Target, the quinol monooxygenase YgiN from Actinomycetes: MSVVVVATISPKAEHAEEVRQAVLETVPRVHEEPGCERYSLHEGSDGALVMVEKWESPEALAAHGKADPLSELSGRLEGKLTGPPSVTVLDALPAGDPAKGAL

Starting binder, a nanobody (VHH): QVQLVESGGGVVQPGRSLRLSCAASGFTSNYYDSGWYRQAPGKQRELVAYIEFILGDTRYADSVKGRFTISRDNSKNTMYLQMNSLKPEDTAVYYCARIDEYFFFETYWGQGTQVTVSS

Predicted structure:
Amino acid sequence: MSVVVVATISPKAEHAEEVRQAVLETVPRVHEEPGCERYSLHEGSDGALVMVEKWESPEALAAHGKADPLSELSGRLEGKLTGPPSVTVLDALPAGDPAKGAL
Amino acid sequence: QVQLVESGGGVVQPGRSLRLSCAASGFTSNYYDSGWYRQAPGKQRELVAYIEFILGDTRYADSVKGRFTISRDNSKNTMYLQMNSLKPEDTAVYYCARIDEYFFFETYWGQGTQVTVSS
Repeated sequence: MSVVVVATISPKAEHAEEVRQAVLETVPRVHEEPGCERYSLHEGSDGALVMVEKWESPEALAAHGKADPLSELSGRLEGKLTGPPSVTVLDALPAGDPAKGAL
Repeated sequence: QVQLVESGGGVVQPGRSLRLSCAASGFTSNYYDSGWYRQAPGKQRELVAYIEFILGDTRYADSVKGRFTISRDNSKNTMYLQMNSLKPEDTAVYYCARIDEYFFFETYWGQGTQVTVSS
């Protein structure tokens, strides 16, 4: 069963460009991970970086959590965030047109 | 402010049961493993029971296998430890924990609740 994740990274103002660049560089590496169906970076008006993710299975997400791209990103971001990233793992509630009501 | 609050400790006779609860608040994320640890006087804090968030895999200290069960109720943002067939050697302060094994490798601890098993 596929899983959806919404993760938010909130850089300190003095580190905003550095954090943005580190996350951007990580994206193509995550796309190569087994079971990655979506890993799509967004930026909010407050400068928060939001990743919308879809993983083939809970096992694929668990492997991602232990994989080098994320581990290395975590090290690069140490001390540069206003607080811990917000990570929410979601179950889909598909409705209506499958092309519009599911990721 | 993140907070973990244990409850359910007390004094019981050997062979009885207790159920510990751990209520979480202030966390902006649900992506944490969870655990119960205990510390007896003069001893190091030790893992008692652990539940992995994503896969739900559990593991237990050998001394509690078959007697203790960790569980979670996501609707109440609460974790539990069911402790059956209690023995005097289970006497300790029990702490719940949320463990970030994924981003910053931090552990968040509750205040502890005393469990005393004596006749």

The site on the target combines a strand, Ser86 to Val89, with the loop leading into it and a helical surface that includes Pro58, Leu61, Gly65, Leu70 and Ser74. The binder's CDR1 lies along the strand, CDR2 reaches the area around target Pro58, and CDR3 spans the helical surface and the loop. Numbering is sequential along each chain and follows no antibody scheme.

All structures and binding outcomes described here are computed predictions, not measurements. Each variant is made from, and compared with, the current lead, which at first is the starting binder.

The first variant changes Asn30 to Leu in CDR1. The asparagine pairs its backbone with that of target Val87 and also hydrogen-bonds to the backbone of target Val89. Following this edit, the complex shows impaired predicted binding. The variant cannot be placed on the target reliably, so its contacts are unknown. A branched, nonpolar side chain may be a poor match for the polar backbone of the strand.

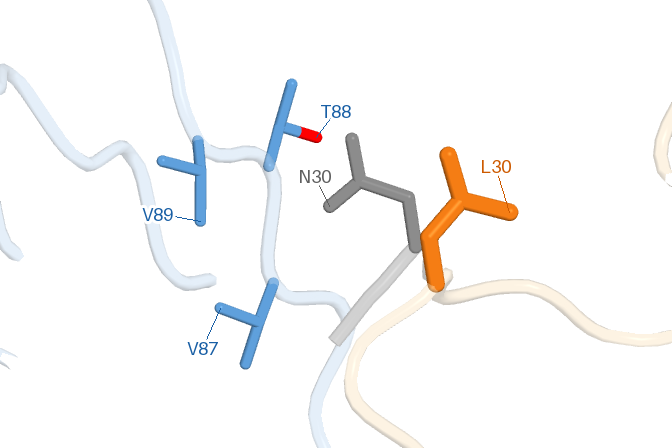
Asn30 to Leu beside target Val87, Thr88 and Val89, with the old side chain in gray, the new one in orange and target residues in blue. Here and below, any dashes link polar atoms that lie close in one sampled model; the discussion ignores those that don't recur across predictions.

Asn30 to Asp replaces the same residue, with its hydrogen bonds to target Val87 and Val89. In this variant, the modelled interaction is roughly preserved, and the current lead stays. Aspartate keeps the backbone pairing with Val87 but loses the bond to Val89. This suggests that a small, polar, asparagine-like shape matters more than that particular bond.

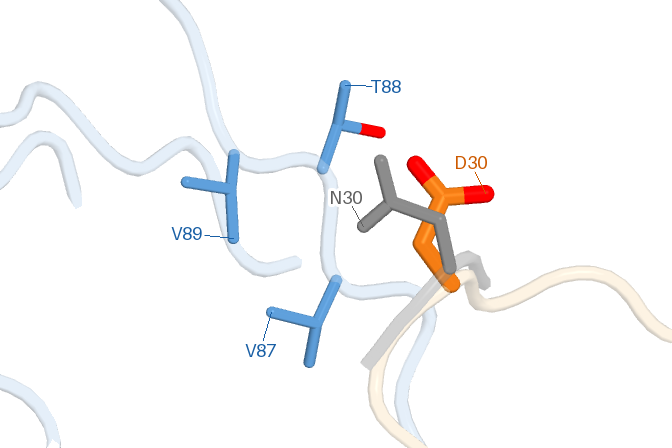
Asn30 to Asp, with target Val87, Thr88 and Val89.

In CDR2, Ile54 to Val edits a side chain that rests against target Pro58, Leu61 and Ala62. The change is predicted to be about neutral for binding and is not carried forward. Valine reaches the same residues, so the extra carbon of isoleucine appears to add little on this helix.

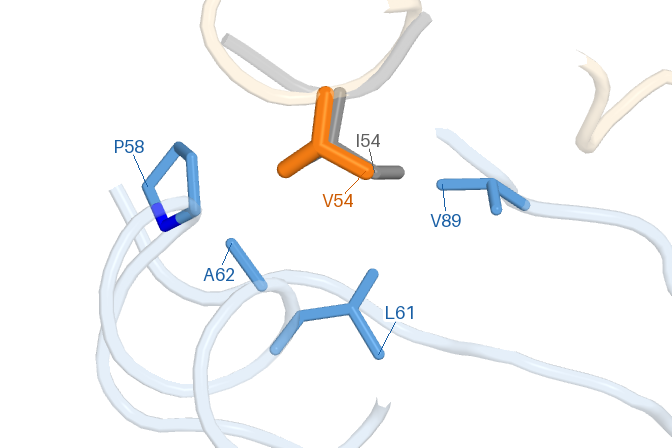
Ile54 to Val, with target Pro58, Leu61, Ala62 and Val89.

Ser29 to Phe alters a CDR1 residue that sits against target Ser86 and Val87 and hydrogen-bonds to the Val87 backbone. With this edit in place, the binder is expected to bind far more loosely. No dependable binding arrangement emerges. Phenylalanine has no hydroxyl to offer, and its ring is probably too large for a position so close to the strand.

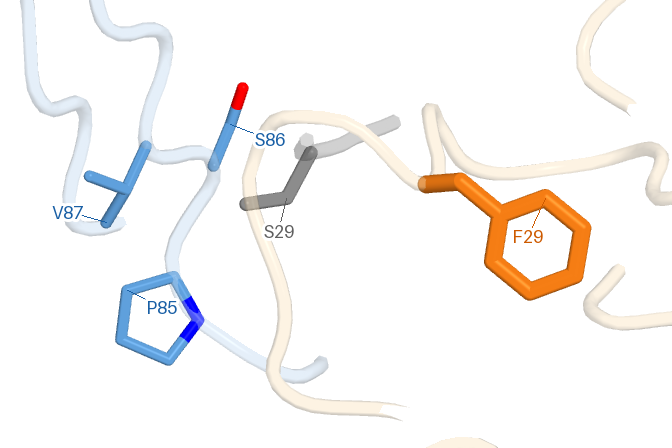
Ser29 to Phe, laid onto the earlier design's pose, with target Pro85, Ser86 and Val87.

Thr28 to Gln changes the neighboring residue, whose backbone hydrogen-bonds to target Ser86. Following the edit, the complex shows essentially unchanged computed binding, and the current lead is retained. Glutamine only grazes target Pro84 and Ser86, while binder Asn30 and Tyr31 both lose their links to target Val89. The contacts do not explain why these losses cost so little.

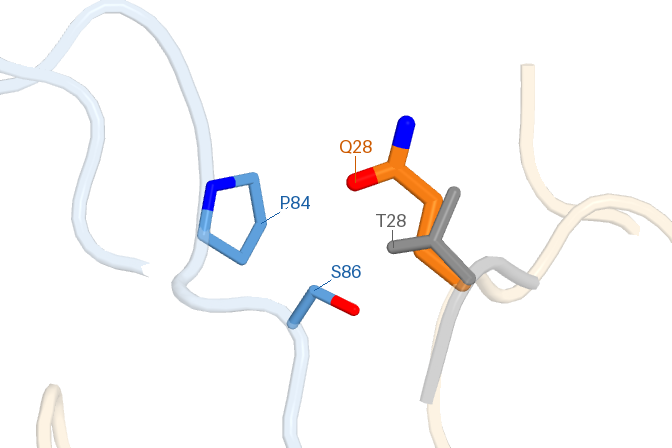
Thr28 to Gln, with target Pro84 and Ser86.

Tyr31 to Ile replaces a CDR1 ring that lies on target Val87 and Val89. The predicted interaction is about the same in this variant, which is not kept. Isoleucine touches only Val87. Binder Ser29, Phe103 and Phe104 also lose their packing against target Ser86, Pro85 and Leu81, respectively. A hydrophobic contact with Val87 may be enough at this position.

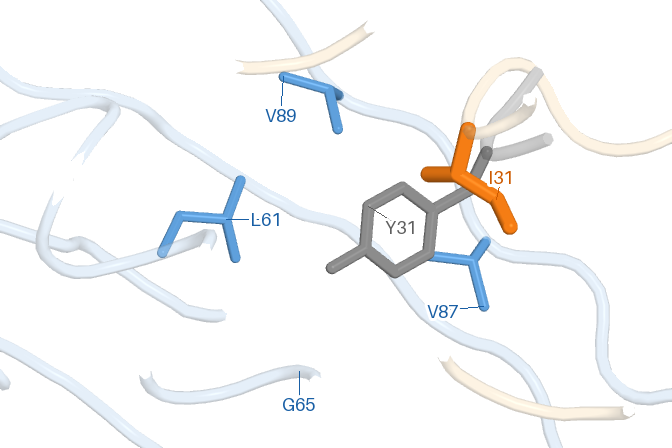
Tyr31 to Ile, with target Leu61, Gly65, Val87 and Val89.

Asn30 to Arg returns to the residue that bonds to the target backbone at Val87 and Val89. The change badly hurts predicted binding, and the variant has no trustworthy placement from which to read contacts. Taken with the leucine and aspartate results, this suggests that the position needs a side chain that is both compact and polar. Arginine is polar but much longer.

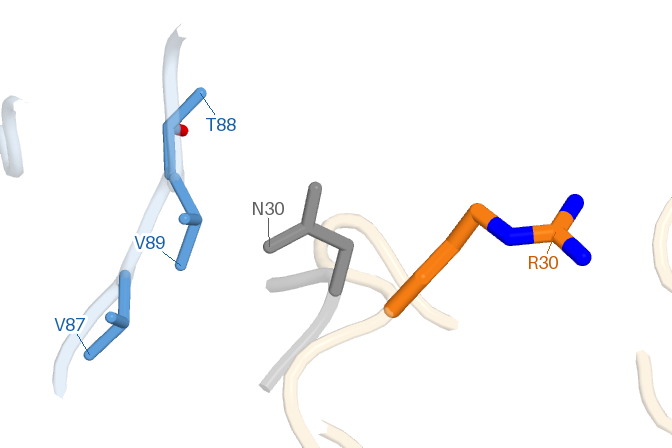
Asn30 to Arg, with target Val87, Thr88 and Val89.

In CDR3, Tyr102 to Phe removes the hydroxyl from a ring that rests on target Gly65. Once the edit is made, the binder is predicted to bind more tightly, and this variant becomes the current lead. The ring still meets Gly65, and binder Phe104 gains a contact with target Glu78. Glycine leaves a flat patch on a helix, where a plain ring may settle more easily than one whose hydroxyl needs water or a bonding partner.

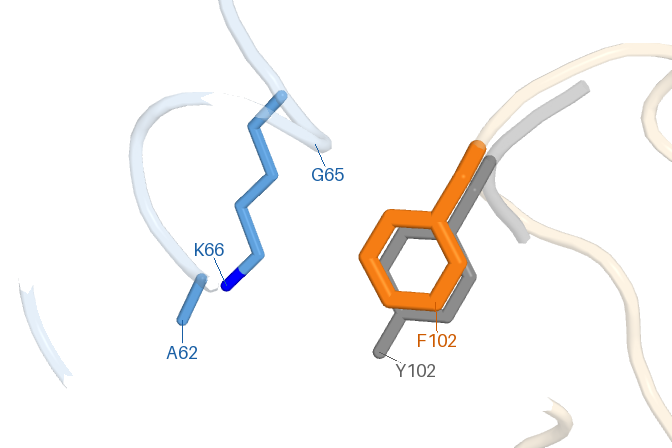
Tyr102 to Phe, with target Ala62, Gly65 and Lys66.

Ser29 to Thr adds a methyl group in CDR1. In the current lead, the serine hydrogen-bonds to the backbone of target Pro85 and Val87 and lies against Ser86 and Val87. Following the edit, the modelled complex shows impaired binding. Threonine holds on to Val87 alone. Binder Asn30, Ile54 and Phe104 lose touch with target Thr88, Val89 and Glu78, respectively. As with phenylalanine, lack of room is the likely cause, since keeping a hydroxyl is not sufficient.

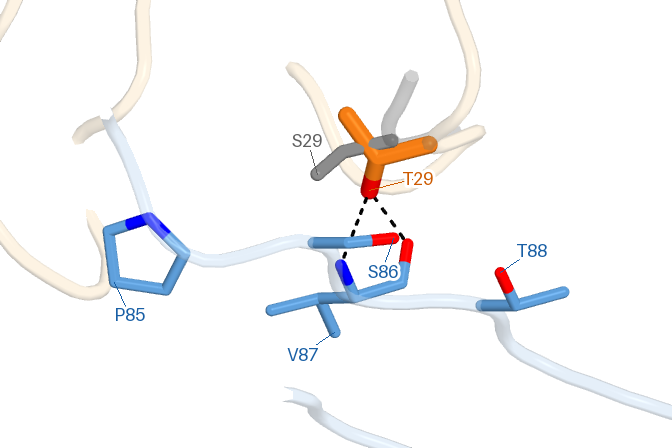
Ser29 to Thr, with target Pro85, Ser86, Val87 and Thr88.

Ile54 to Tyr changes the CDR2 residue that now contacts target Pro58, Leu61 and Val89. In this variant, the computed interaction is weakened. Tyrosine meets target Leu61 and Ala62, while binder Tyr31 comes away from target Val89 and binder Leu55 from target Ala62. Given that valine is tolerated, the spot seems to suit a compact aliphatic group, and a large ring may displace its neighbors.

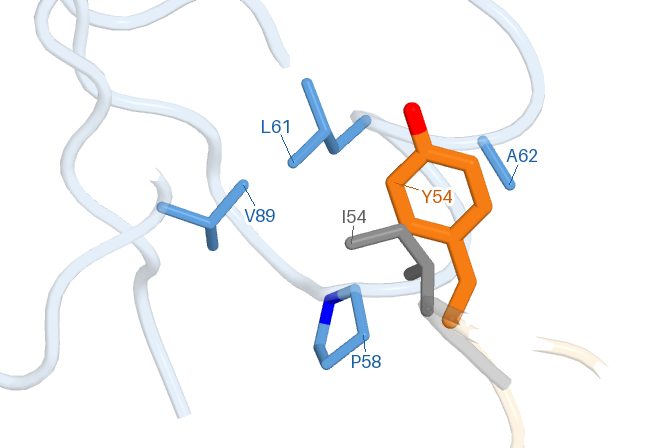
Ile54 to Tyr, with target Pro58, Leu61, Ala62 and Val89.

Phe105 to Arg edits a CDR3 residue with no consistent contact on the target. The change helps predicted binding and joins Phe102 in the current lead. Arginine makes no lasting contact either, but binder Phe102 now also reaches target Leu61 and His64, while the backbone bond from binder Thr28 to target Ser86 is lost. The benefit is probably indirect: a charged residue that favors solvent may help the loop present its other rings to the target.

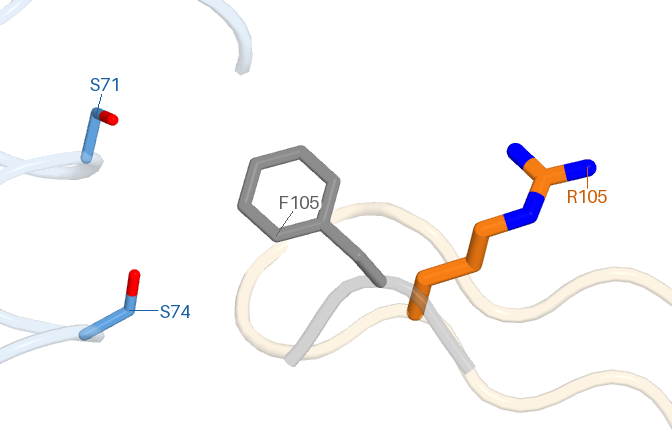
Phe105 to Arg, with target Ser71 and Ser74.

Phe102 to Asn replaces a ring that by now lies among target Leu61, His64, Gly65, Leu70 and Val87. With asparagine there, the binder is expected to bind more loosely. The new side chain leaves that patch, touching target Pro85 and hydrogen-bonding to its backbone. The bond apparently cannot make up for the broad, largely nonpolar surface that phenylalanine covers.

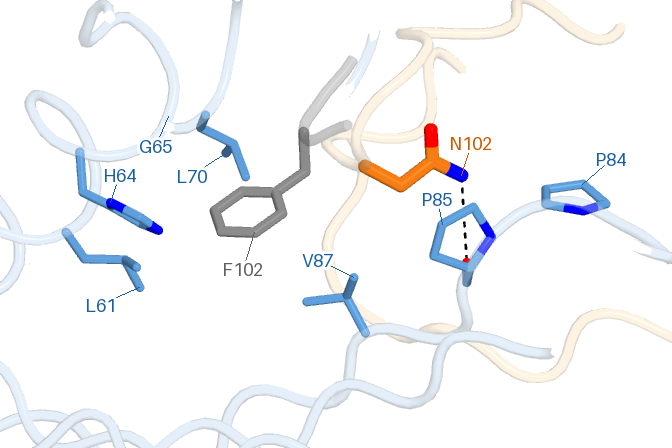
Phe102 to Asn, with target Leu61, His64, Gly65, Leu70, Pro85 and Val87.

Phe104 to Ala edits the CDR3 residue that spans target Ser74, Leu77, Glu78, Leu81 and Pro85. Following this edit, the complex shows poorer predicted binding. Alanine merely brushes target Pro84. A methyl group is presumably too short to fill the space between the target's helix and loop.

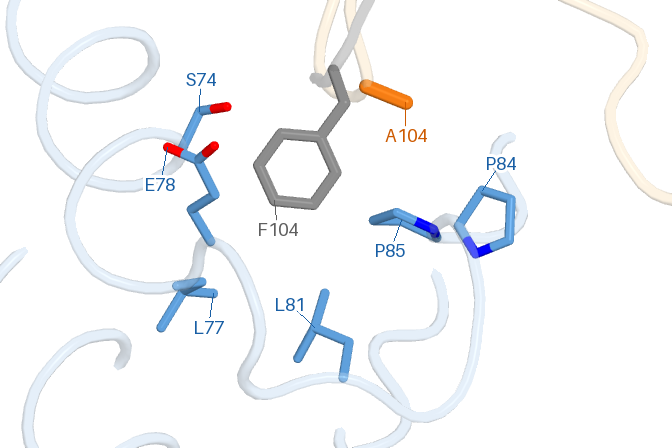
Phe104 to Ala, with target Ser74, Leu77, Glu78, Leu81, Pro84 and Pro85.

Phe104 to Asn puts an amide in place of the same ring, with its contacts from target Ser74 to Pro85. The modelled interaction is weakened in this variant too. Asparagine rests only on target Pro84, and binder Phe102 loses target Leu61. Both replacements point to a need for a large hydrophobic side chain that can reach target Leu77 and Leu81.

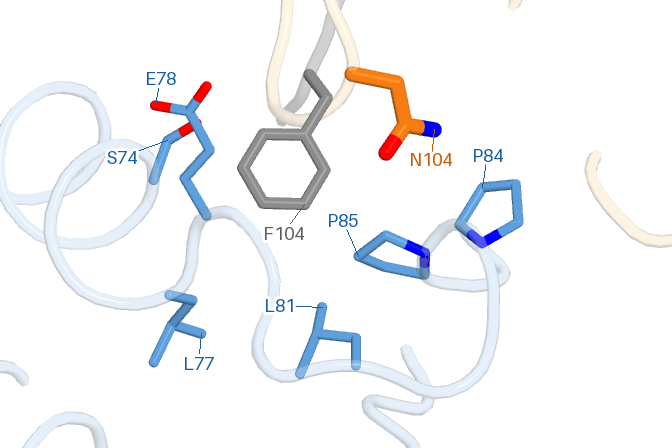
Phe104 to Asn, with target Ser74, Leu77, Glu78, Leu81, Pro84 and Pro85.

Tyr108 to Val changes a residue at the end of CDR3 that makes only glancing contact with target Pro84. The change hurts computed binding. Valine has no persistent contact with the target, and binder Phe102 again loses target Leu61. So faint a direct contact hardly explains the result; the tyrosine may instead support the shape of CDR3.

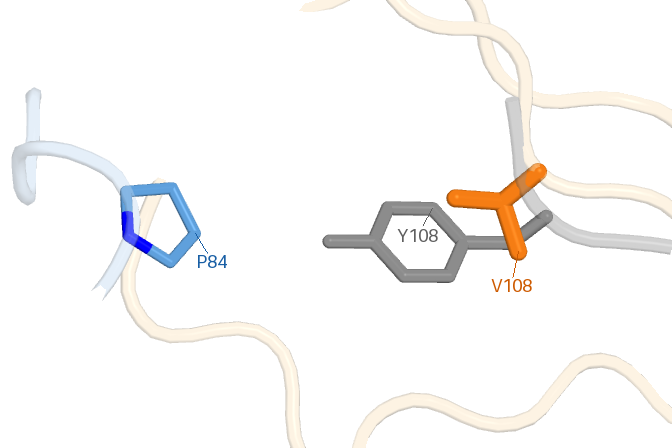
Tyr108 to Val, with target Pro84.

Phe103 to Pro replaces a CDR3 ring surrounded by target Ile9, Leu70, Leu73, Ser74, Leu77 and Pro85. Once proline is in place, the binder is predicted to hold the target more loosely. Only the Pro85 contact survives, and binder Phe102 parts from target Leu61. Proline probably leaves this hydrophobic pocket unfilled, and its constrained backbone may also bend the loop.

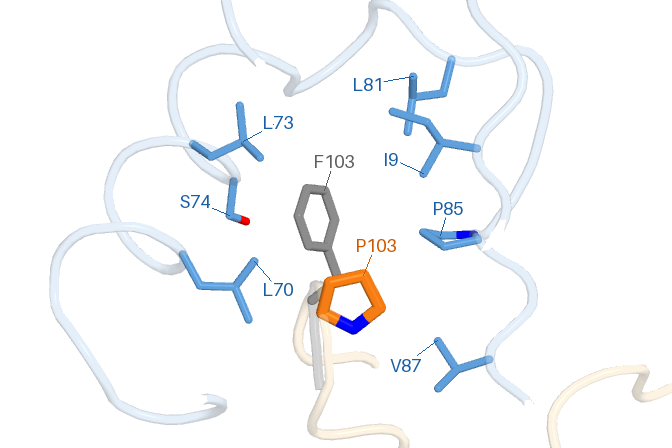
Phe103 to Pro, with target Ile9, Leu70, Leu73, Ser74 and Pro85.

Phe103 to Tyr adds a hydroxyl to the ring in that same pocket, lined by target Ile9, Leu70, Leu73 and Leu77. Following the edit, the complex shows improved predicted binding, and the variant becomes the current lead. Tyrosine keeps target Ile9, Leu70 and Pro85, gives up Leu73 and Leu77, reaches Val87, and hydrogen-bonds through its backbone to Ser74. In CDR1, Thr28 regains its bond to target Ser86, Ser29 packs against that serine, and Tyr31 pairs backbones with target Val87. No bond is seen for the hydroxyl itself, so the gain may come from a shift of the ring that seats CDR1 better.

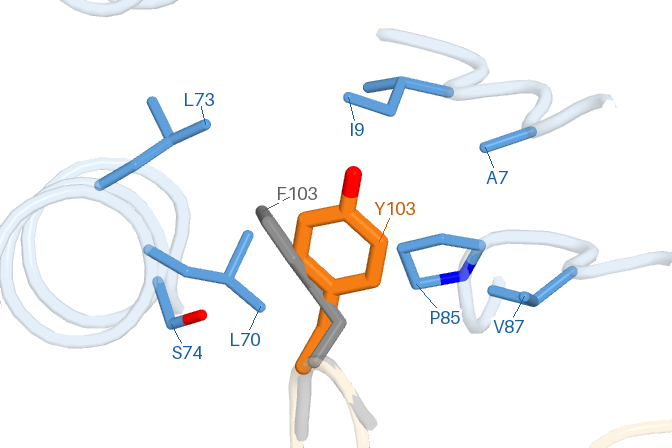
Phe103 to Tyr, with target Ala7, Ile9, Leu70, Leu73, Ser74, Pro85 and Val87.

The best design overall carries Tyr102 to Phe, Phe103 to Tyr and Phe105 to Arg. It is predicted to bind far better than the starting binder, although confidence in its modelled interface is only moderate.

Its sequence is: QVQLVESGGGVVQPGRSLRLSCAASGFTSNYYDSGWYRQAPGKQRELVAYIEFILGDTRYADSVKGRFTISRDNSKNTMYLQMNSLKPEDTAVYYCARIDEFYFRETYWGQGTQVTVSS

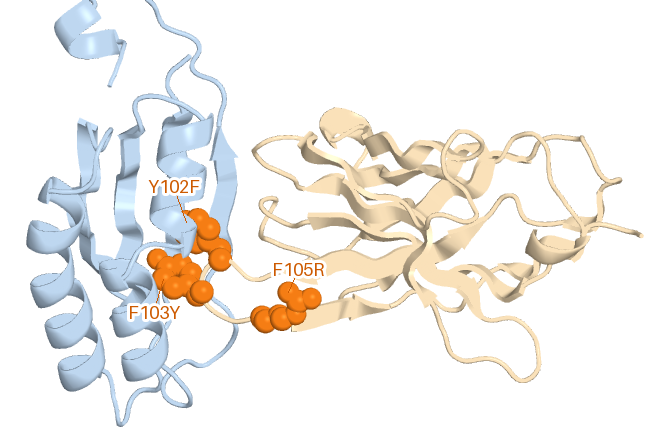
The whole final complex, with the target in pale blue, the binder in pale orange and the side chains that differ from the start as orange spheres.

Against this target, the predictions favor a binder that pairs CDR1 with the strand around target Val87 and covers the nearby hydrophobic surface with CDR3 rings. On the binder, position 102 does best as phenylalanine over target Leu61, Gly65 and Leu70, position 103 as tyrosine beside target Ile9 and Pro85, and position 104 as phenylalanine against target Leu77 and Leu81. Arginine is preferred to phenylalanine at binder position 105, and tyrosine to valine at 108, though neither position has much direct contact.

Along the strand, the predictions favor serine at binder position 29 and a compact polar residue, asparagine or aspartate, at 30. Positions 28 and 31 tolerate glutamine and isoleucine, respectively. In CDR2, position 54 suits isoleucine or valine against target Pro58 and Leu61. The predictions argue against added bulk at binder positions 29 and 54, a nonpolar or long side chain at 30, and replacing any ring at 102 to 104 with a small residue.